# Interface mutations in a nanobody against a CopG domain protein

The target is a ribbon-helix-helix CopG domain-containing protein from Thermoanaerobacteraceae, possibly represented here by a single domain. The binder is a 125-residue nanobody (VHH).

Target sequence: MRKQKQFWTVVSERTFQRLRELSEETGMTITKVMLWILFEQFDYSTEIRNDYTFTTAKGHKIVAKVTDEELEKLQDLAQKHLMSVSRLVRNILYTYFFKKSE

Starting nanobody sequence: EVQLVESGGGLVEAGGSLRLSCVASGLTFRIFSMAWFRQVPGQEREFVSHIKSVGGSTYYADSVKGRFTISRDNAKNAMYLQMNELKPDDTAVYYCAAGVSFGSPLTRPDELRFWGQGTQVTVSS

Predicted starting complex, target first:
Amino acid sequence: MRKQKQFWTVVSERTFQRLRELSEETGMTITKVMLWILFEQFDYSTEIRNDYTFTTAKGHKIVAKVTDEELEKLQDLAQKHLMSVSRLVRNILYTYFFKKSE
Amino acid sequence: EVQLVESGGGLVEAGGSLRLSCVASGLTFRIFSMAWFRQVPGQEREFVSHIKSVGGSTYYADSVKGRFTISRDNAKNAMYLQMNELKPDDTAVYYCAAGVSFGSPLTRPDELRFWGQGTQVTVSS
């Protein structure tokens, strides 16, 4: 039958503010903006970069519901990069906002 | 303030061609999917074409497929509609529209967040 799965991530204040800005511009919720970046916008040929300045103490937690298929894609990618889904998603968002062609 | 400004409309004989342009300001153009709609007075806006923000995938209404080509130039914040083999039935006000697509093309007017003022296209027989 229909099942929804979830994952969570913690993002820096800078990343959260960029999500909020897109949320206002697009009219989507912050969670939907995150999912849209992960599944529609991000160019996975791009090298995913770490935000070495990130600390969990000042982070913003985001929880998202996804399909089994969507979660499996994130888990497979996280395994390929040797990191948790949470860290992978944070790094994708960081790369998307701050490490694309300047 | 977001503005979408259409241009390139006019009067053309059947079988002719026109190229519409839409220039956007006040938004992050590259992340928006863009669409053309058209409207005949007294009728609802009709989907014409859509181009996605990423990958550039294009979608067309059946009535224009093969005759119209949508394109975009993110460096110029612009979208275009090349209209060939024009027919009198193509006469309408053409609107540029912008929204975000998630999986599906933006074929319903309520899915588009921003709209231009429109440009008239008239095709004489």
């Amino acid at each position: 039958m229909r099942k929804q799965k979830q994952f969570w991530t913690v993002v820096s204040e800078r990343t959260f503010q960029r999500l909020r800005e897109l949320s206002e511009e697009t009219g989507m919720t912050i969670t939907k903006v995150m999912l849209w970046i992960l599944f529609e916008q991000f160019d996975y040929s791009t090298e995913i970069r770490n935000d070495y300045t990130f600390t969990t103490a000042k982070g913003h937690k985001i929880v998202a519901k996804v399909t089994d298929e969507e979660l499996e894609k994130l888990q497979d990618l996280a395994q390929k990069h040797l990191m948790s889904v949470s860290r992978l998603v944070r790094n994708i968002l960081y790369t998307y906002f701050f490490k694309k062609s300047e | 303030e977001v503005q979408l400004v259409e241009s390139g409309g006019g009067l053309v004989e059947a079988g002719g061609s026109l190229r519409l342009s839409c220039v956007a300001s006040g938004l992050t153009f590259r992340i928006f999917s863009m669409a053309w709609f058209r409207q005949v007075p007294g009728q609802e806006r009709e989907f014409v074409s859509h181009i996605k923000s990423v990958g550039g995938s294009t979608y067309y209404a059946d009535s224009v497929k093969g005759r119209f080509t949508i394109s975009r130039d993110n460096a110029k914040n612009a979208m275009y509609l090349q209209m060939n083999e024009l027919k009198p039935d193509d006469t309408a006000v053409y609107y540029c529209a912008a929204g975000v697509s998630f999986g599906s093309p933006l074929t319903r007017p309520d899915e588009l967040r921003f709209w231009g003022q429109g440009t008239q296209v008239t095709v004489s027989s």

The site is mostly helical. Target Glu24, Glu25 and Thr26 lead into a loop containing Met28, and a second helical stretch presents Lys32, Leu35, Trp36, Glu40 and Gln41. All three binding loops of the nanobody (CDR1, CDR2 and CDR3) contact this partly acidic, partly hydrophobic surface. Numbering is sequential along each chain and follows no antibody scheme.

All structures and binding outcomes here are computed, and none are measured. Each trial mutates the best design so far, called the reference, and is compared with it.

## CDR1 and CDR2

Trial 1 introduces Ser33Asp, and the variant is predicted to bind more favorably than the starting design. Neither serine nor aspartate at this CDR1 position keeps a steady contact with the target, so the contacts do not explain the gain. The mutation is carried forward into the reference.

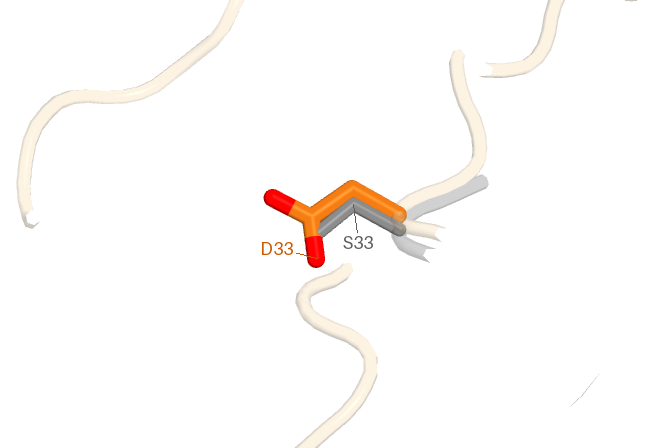
Ser33Asp is shown with the old side chain in gray and the new one in orange; target residues, blue in close-ups, are too distant to appear here. In every panel, a dashed line is a polar contact in that particular model; a bond that most other predictions lack is treated as absent in the text.

For the Val54Leu variant of trial 2, binding is expected to be weaker than the reference's. Val54 in CDR2 rests against target Gln41, whereas the leucine variant cannot be placed reliably. Leucine adds a carbon and branches farther from the backbone, which may fit poorly in the loop as it stands. The reference keeps valine.

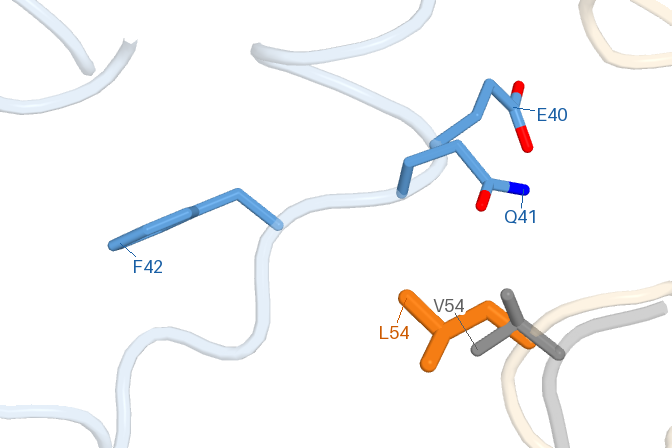
Val54Leu is shown with target Glu40, Gln41 and Phe42.

In trial 3, Phe32Tyr is predicted to be very harmful to binding. The ring of Phe32 in CDR1 lies against target Glu25 and Thr26, and no dependable arrangement emerges with tyrosine. The only addition is a hydroxyl, which may lack either room or a hydrogen-bond partner. Phenylalanine stays.

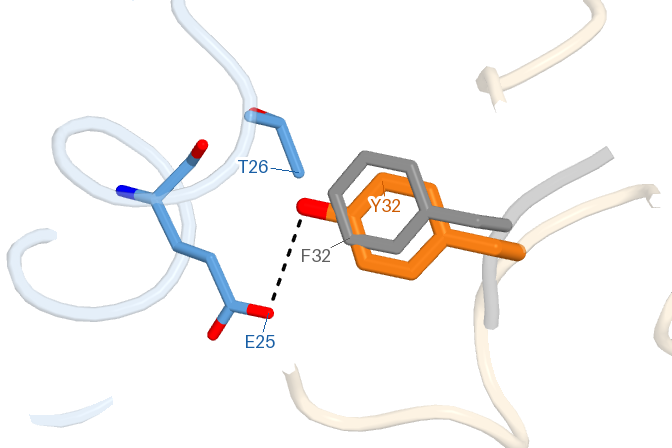
Phe32Tyr is shown with target Glu25 and Thr26.

Carrying Leu27Asn in trial 4, the binder is greatly impaired in modelled binding. Leu27 in CDR1 only grazes target Glu25, too small a contact to explain the loss, and the variant's placement is uncertain. The hydrophobic leucine, which is retained, may support the loop's shape in a way that a polar amide cannot.

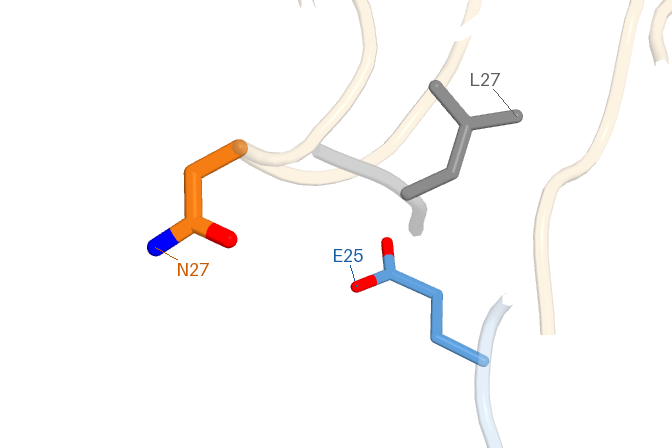
Leu27Asn is shown near target Glu25, with the variant superimposed on the reference pose.

The Ile31Leu variant of trial 5 is computed to bind less favorably than the reference. Ile31 in CDR1 contacts target Trp36 in the starting complex, while the leucine variant has no well-defined position. Because the two residues are isomers, the loss suggests that branching matters as well as hydrophobicity. The mutation is dropped.

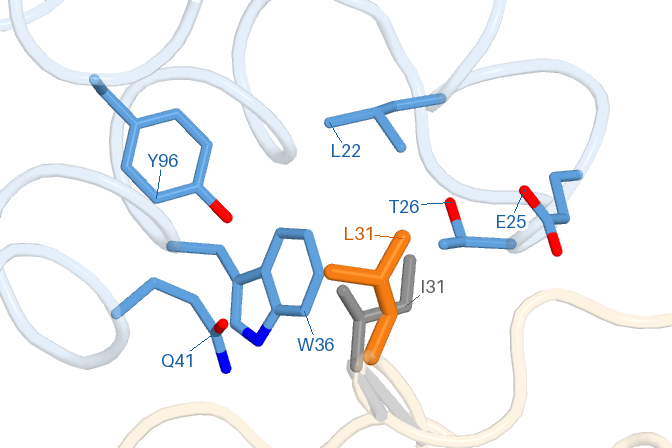
Ile31Leu is shown with target Leu22, Glu25, Thr26, Trp36, Gln41 and Tyr96.

For Thr28Asp in trial 6, binding is expected to be far weaker than the reference's. Thr28 in CDR1 hydrogen-bonds to target Glu25 through both backbone and side chain. No reliable contacts can be assigned to aspartate, but it lacks the hydroxyl donor and would bring a negative charge toward the glutamate, a plausible cause of the loss. Threonine is kept.

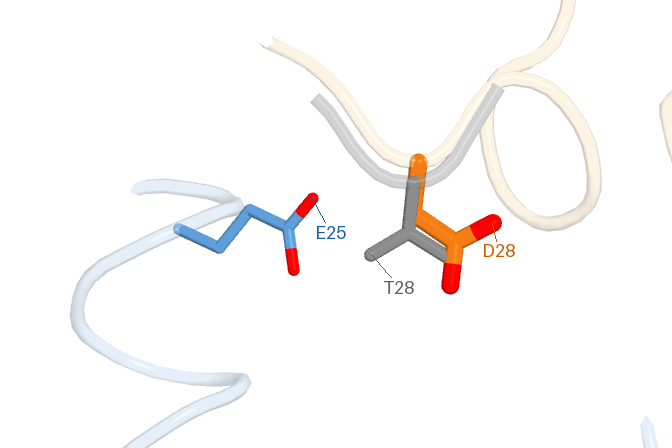
Thr28Asp is shown with target Glu25.

In trial 7, Phe32Arg is computed to be highly detrimental to binding and is discarded. The ring's contacts with target Glu25 and Thr26 give way to an uncertain complex. A positive charge might seem suited to the nearby glutamate, but a flexible, charged side chain apparently cannot replace the phenyl ring.

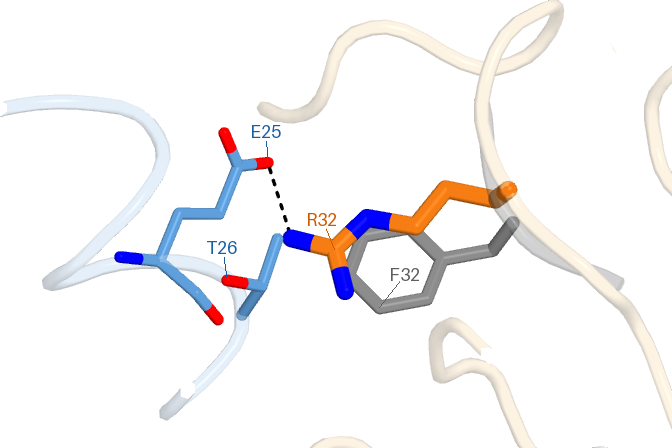
Phe32Arg is shown with target Glu25 and Thr26.

## CDR3 and the helix bearing target Trp36

Carrying Ser101Gly in trial 8, the binder is essentially unchanged in predicted binding. In the reference, Ser101 only brushes target Trp36 and Glu40, and glycine does the same, so the serine side chain appears to contribute little. Binder Phe102 loses its packing against target Glu40 without evident cost. The reference stands.

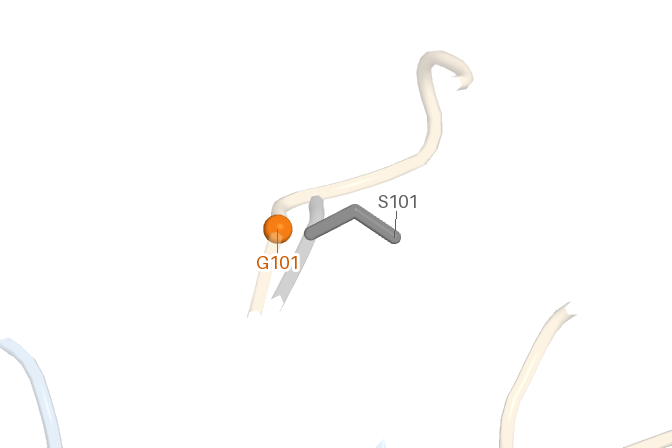
Ser101Gly is shown with no target residue close enough to draw.

In the modelled complex, the Phe102Arg variant of trial 9 is predicted to bind about as favorably as the reference. Phe102 lies against target Lys32, Leu35, Trp36 and Glu40. Arginine keeps the Trp36 and Glu40 contacts, loses the other two and forms a salt bridge with target Glu70. The charge pair may offset the lost packing, but with no net gain the mutation is not adopted.

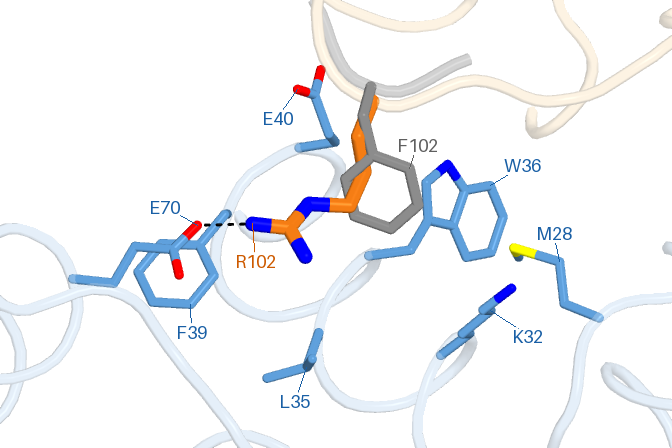
Phe102Arg is shown with target Met28, Lys32, Leu35, Trp36, Phe39, Glu40 and Glu70.

For Phe102Asn in trial 10, much weaker binding is expected. The broad contact of Phe102 with the target helix is replaced by a poorly determined arrangement. Asparagine is probably too short and polar either to cover target Trp36 or to reach Glu70 as arginine does. The reference is unchanged.

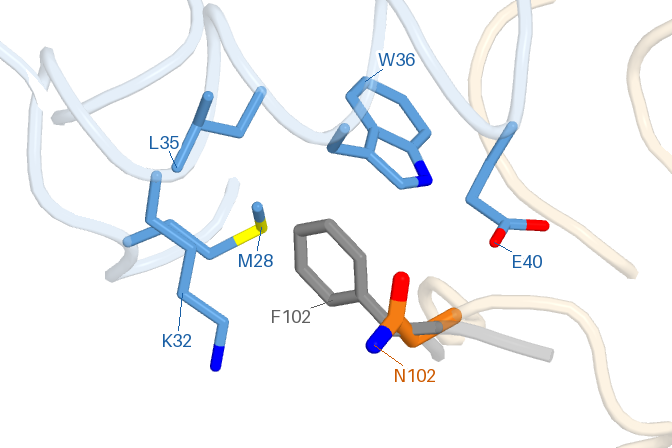
Phe102Asn is shown with target Met28, Lys32, Leu35, Trp36 and Glu40.

## CDR3 and the helix end near target Gly27

In trial 11, Arg113Trp is predicted to harm binding severely. In the reference, Arg113 hydrogen-bonds to the backbone of target Glu24 and Glu25 and lies along Thr26 and Gly27. Carbonyl oxygens exposed at the end of a helix are natural partners for its guanidinium group. Tryptophan, rigid and with a single side-chain donor, gives no trustworthy placement and is not kept.

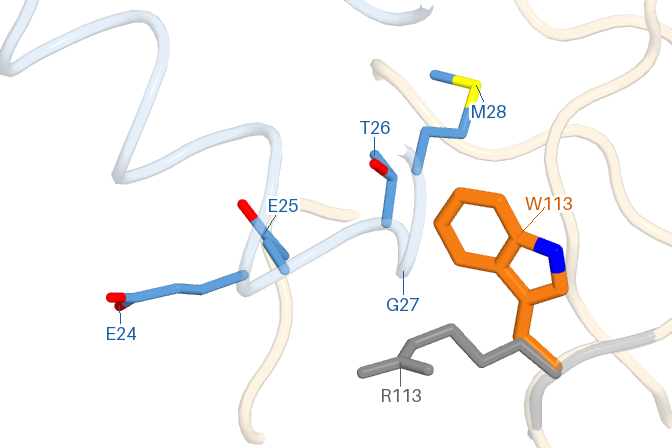
Arg113Trp is shown with target Glu24 through Met28, with the variant superimposed on the reference pose.

Carrying Arg113Phe in trial 12, the binder is strongly impaired in computed binding. Its position on the target is unresolved, and a phenyl ring cannot donate the hydrogen bonds that arginine makes to the target backbone. Nonpolar bulk alone seems insufficient, and the mutation is set aside.

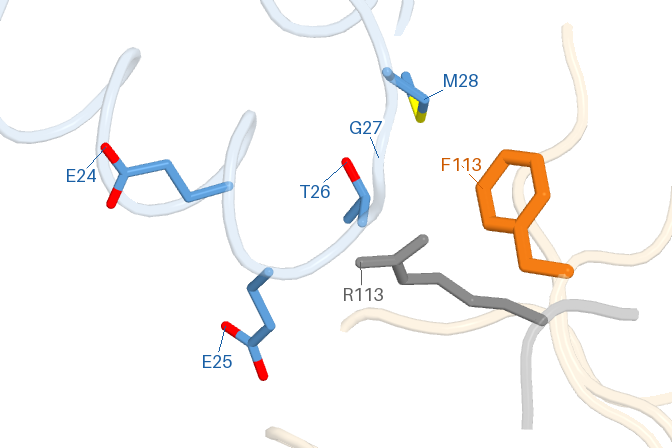
Arg113Phe is shown with target Glu24 through Met28.

The Arg113Tyr variant of trial 13 is predicted to bind far less favorably than the reference, again without a reliable geometry. Tyrosine offers a hydroxyl but no positive charge. Together, the aromatic substitutions suggest that this helix end favors the reach, charge and multiple donors of arginine, which remains in place.

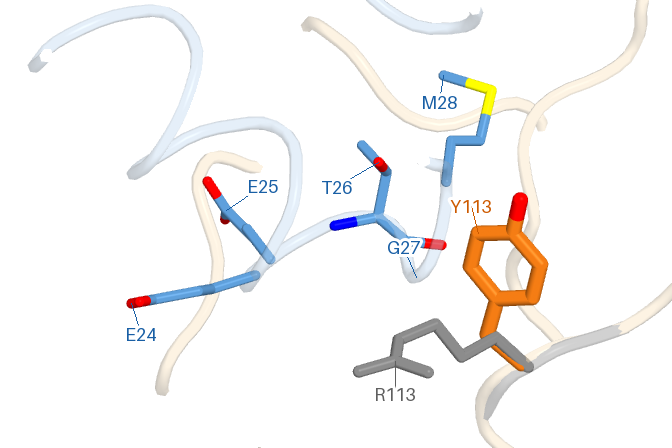
Arg113Tyr is shown with target Glu24 through Met28, with the variant superimposed on the reference pose.

## Contacts across the three loops

Trial 14 combines Thr28Gln + Ser101Thr + Phe102Arg, and binding is expected to be weaker than the reference's. The mutations affect the hydrogen-bond partner of target Glu25 in CDR1 and two CDR3 residues facing target Trp36 and Glu40. None of the new side chains can be placed with confidence. Phe102Arg alone is neutral, which points to the other mutations or to the combination, without isolating a cause. None is carried forward.

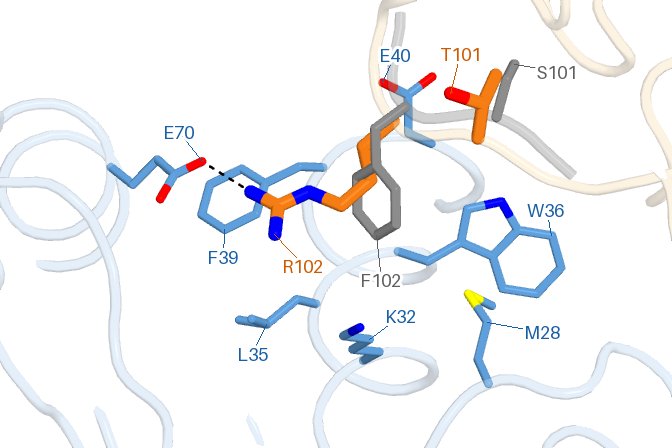
Ser101Thr + Phe102Arg are shown with target residues including Lys32, Trp36, Glu40 and Glu70.

In trial 15, Ser53Asn + Val54Leu + Ser101Met is predicted to benefit binding. In CDR2, Asn53 preserves the hydrogen bond that serine makes to target Gln41, and Leu54 packs against Gln41 as valine does. In CDR3, Met101 skims target Glu40 and no longer brushes Trp36. Nearby, binder Phe102 gains a backbone hydrogen bond to target Lys32, while binder Gly103 loses one to Glu40.

These exchanges suggest a small resettling of CDR3, but no single mutation can be credited. Val54Leu is unfavorable alone, so its cost is either outweighed or altered by the accompanying changes. All three enter the reference.

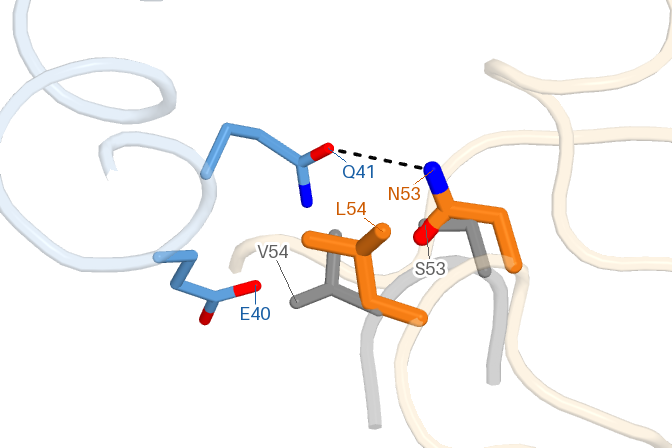
Ser53Asn + Val54Leu are shown with target Glu40 and Gln41.

Carrying Ile31Leu in trial 16, the binder is impaired in predicted binding relative to the new reference. Here Ile31 lightly touches target Leu22, Glu25, Thr26 and Trp36. Leucine settles against Trp36 alone, and binder Arg30 comes close to target Lys100. Repulsion between those positive charges may contribute, although the loss in both backgrounds suggests a preference for the shape of isoleucine, which is retained.

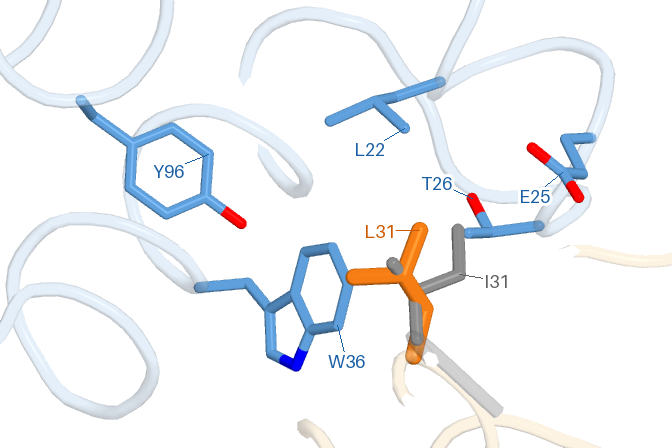
Ile31Leu is shown with target Leu22, Glu25, Thr26, Trp36 and Tyr96.

For Phe32Ile in trial 17, binding is expected to be far weaker than the reference's. Phe32 still covers target Glu25 and Thr26, whereas the variant has no dependable placement. Isoleucine is hydrophobic but shorter and branched. Taken with the tyrosine and arginine results, this suggests a need for a flat, nonpolar ring, and phenylalanine stays.

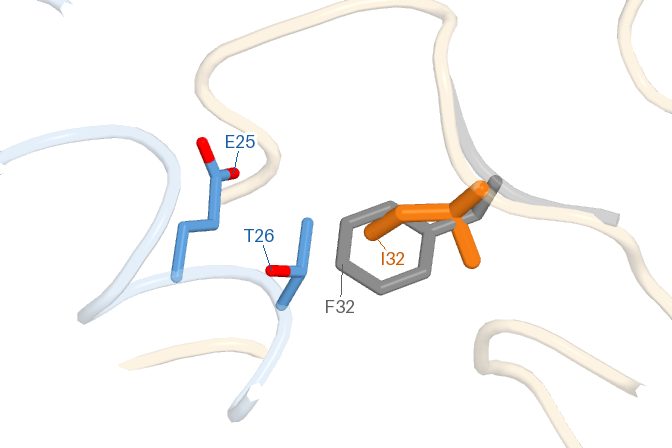
Phe32Ile is shown with target Glu25 and Thr26, with the variant superimposed on the reference pose.

In trial 18, Phe102Tyr is computed to be beneficial for binding. Phe102 contacts target Met28, Lys32, Leu35, Trp36 and Glu40. Tyrosine keeps the latter three but gives up Met28 and Lys32, including the backbone hydrogen bond. It adds packing against target Phe39 and Glu70 and a hydrogen bond to Glu70. It thus appears to unite the aromatic packing of phenylalanine with the polar reach of arginine, and it is carried forward.

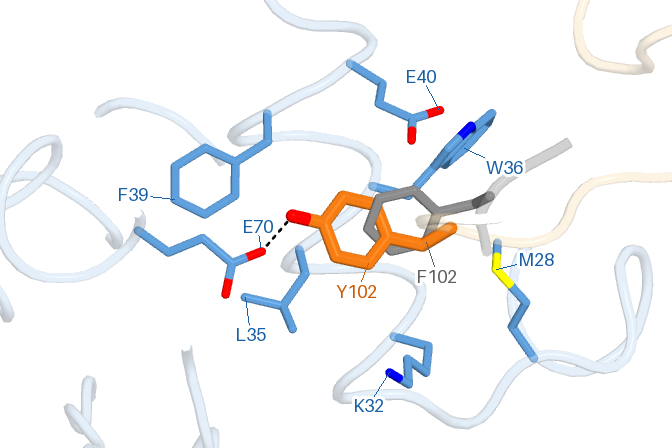
Phe102Tyr is shown with target Met28, Lys32, Leu35, Trp36, Phe39, Glu40 and Glu70.

## The whole interface

The best design overall carries Ser33Asp + Ser53Asn + Val54Leu + Ser101Met + Phe102Tyr. It is predicted to bind far more favorably than the starting nanobody, with moderate confidence in the modelled interface.

Final nanobody sequence: EVQLVESGGGLVEAGGSLRLSCVASGLTFRIFDMAWFRQVPGQEREFVSHIKNLGGSTYYADSVKGRFTISRDNAKNAMYLQMNELKPDDTAVYYCAAGVMYGSPLTRPDELRFWGQGTQVTVSS

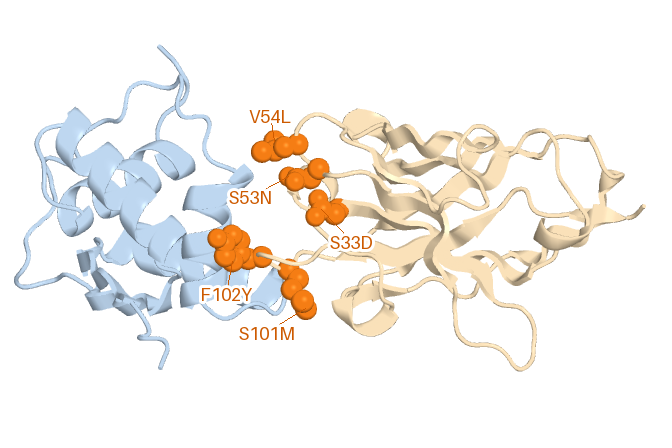
The final complex is shown with the target in pale blue, the binder in pale orange and the side chains that differ from the start as orange spheres.

The predictions favor a binder that holds the target's Glu24 to Gly27 segment with a hydroxyl donor at binder Thr28, a plain aromatic ring at Phe32 and a long, positively charged donor at Arg113. Around target Trp36 they favor hydrophobic contact from binder Ile31 and the unvaried Val100. Binder position 102 calls for a large side chain, preferably tyrosine, which also reaches target Glu70. Binder Asn53 and Leu54 supply a hydrogen bond and packing at target Gln41, though they are supported only as a set with Met101, and Asp33 is favored without a steady contact.

The predictions disfavor aspartate at binder position 28, asparagine at 27 or 102, leucine at 31, aromatic residues at 113, every tested replacement of Phe32, and Val54Leu on its own.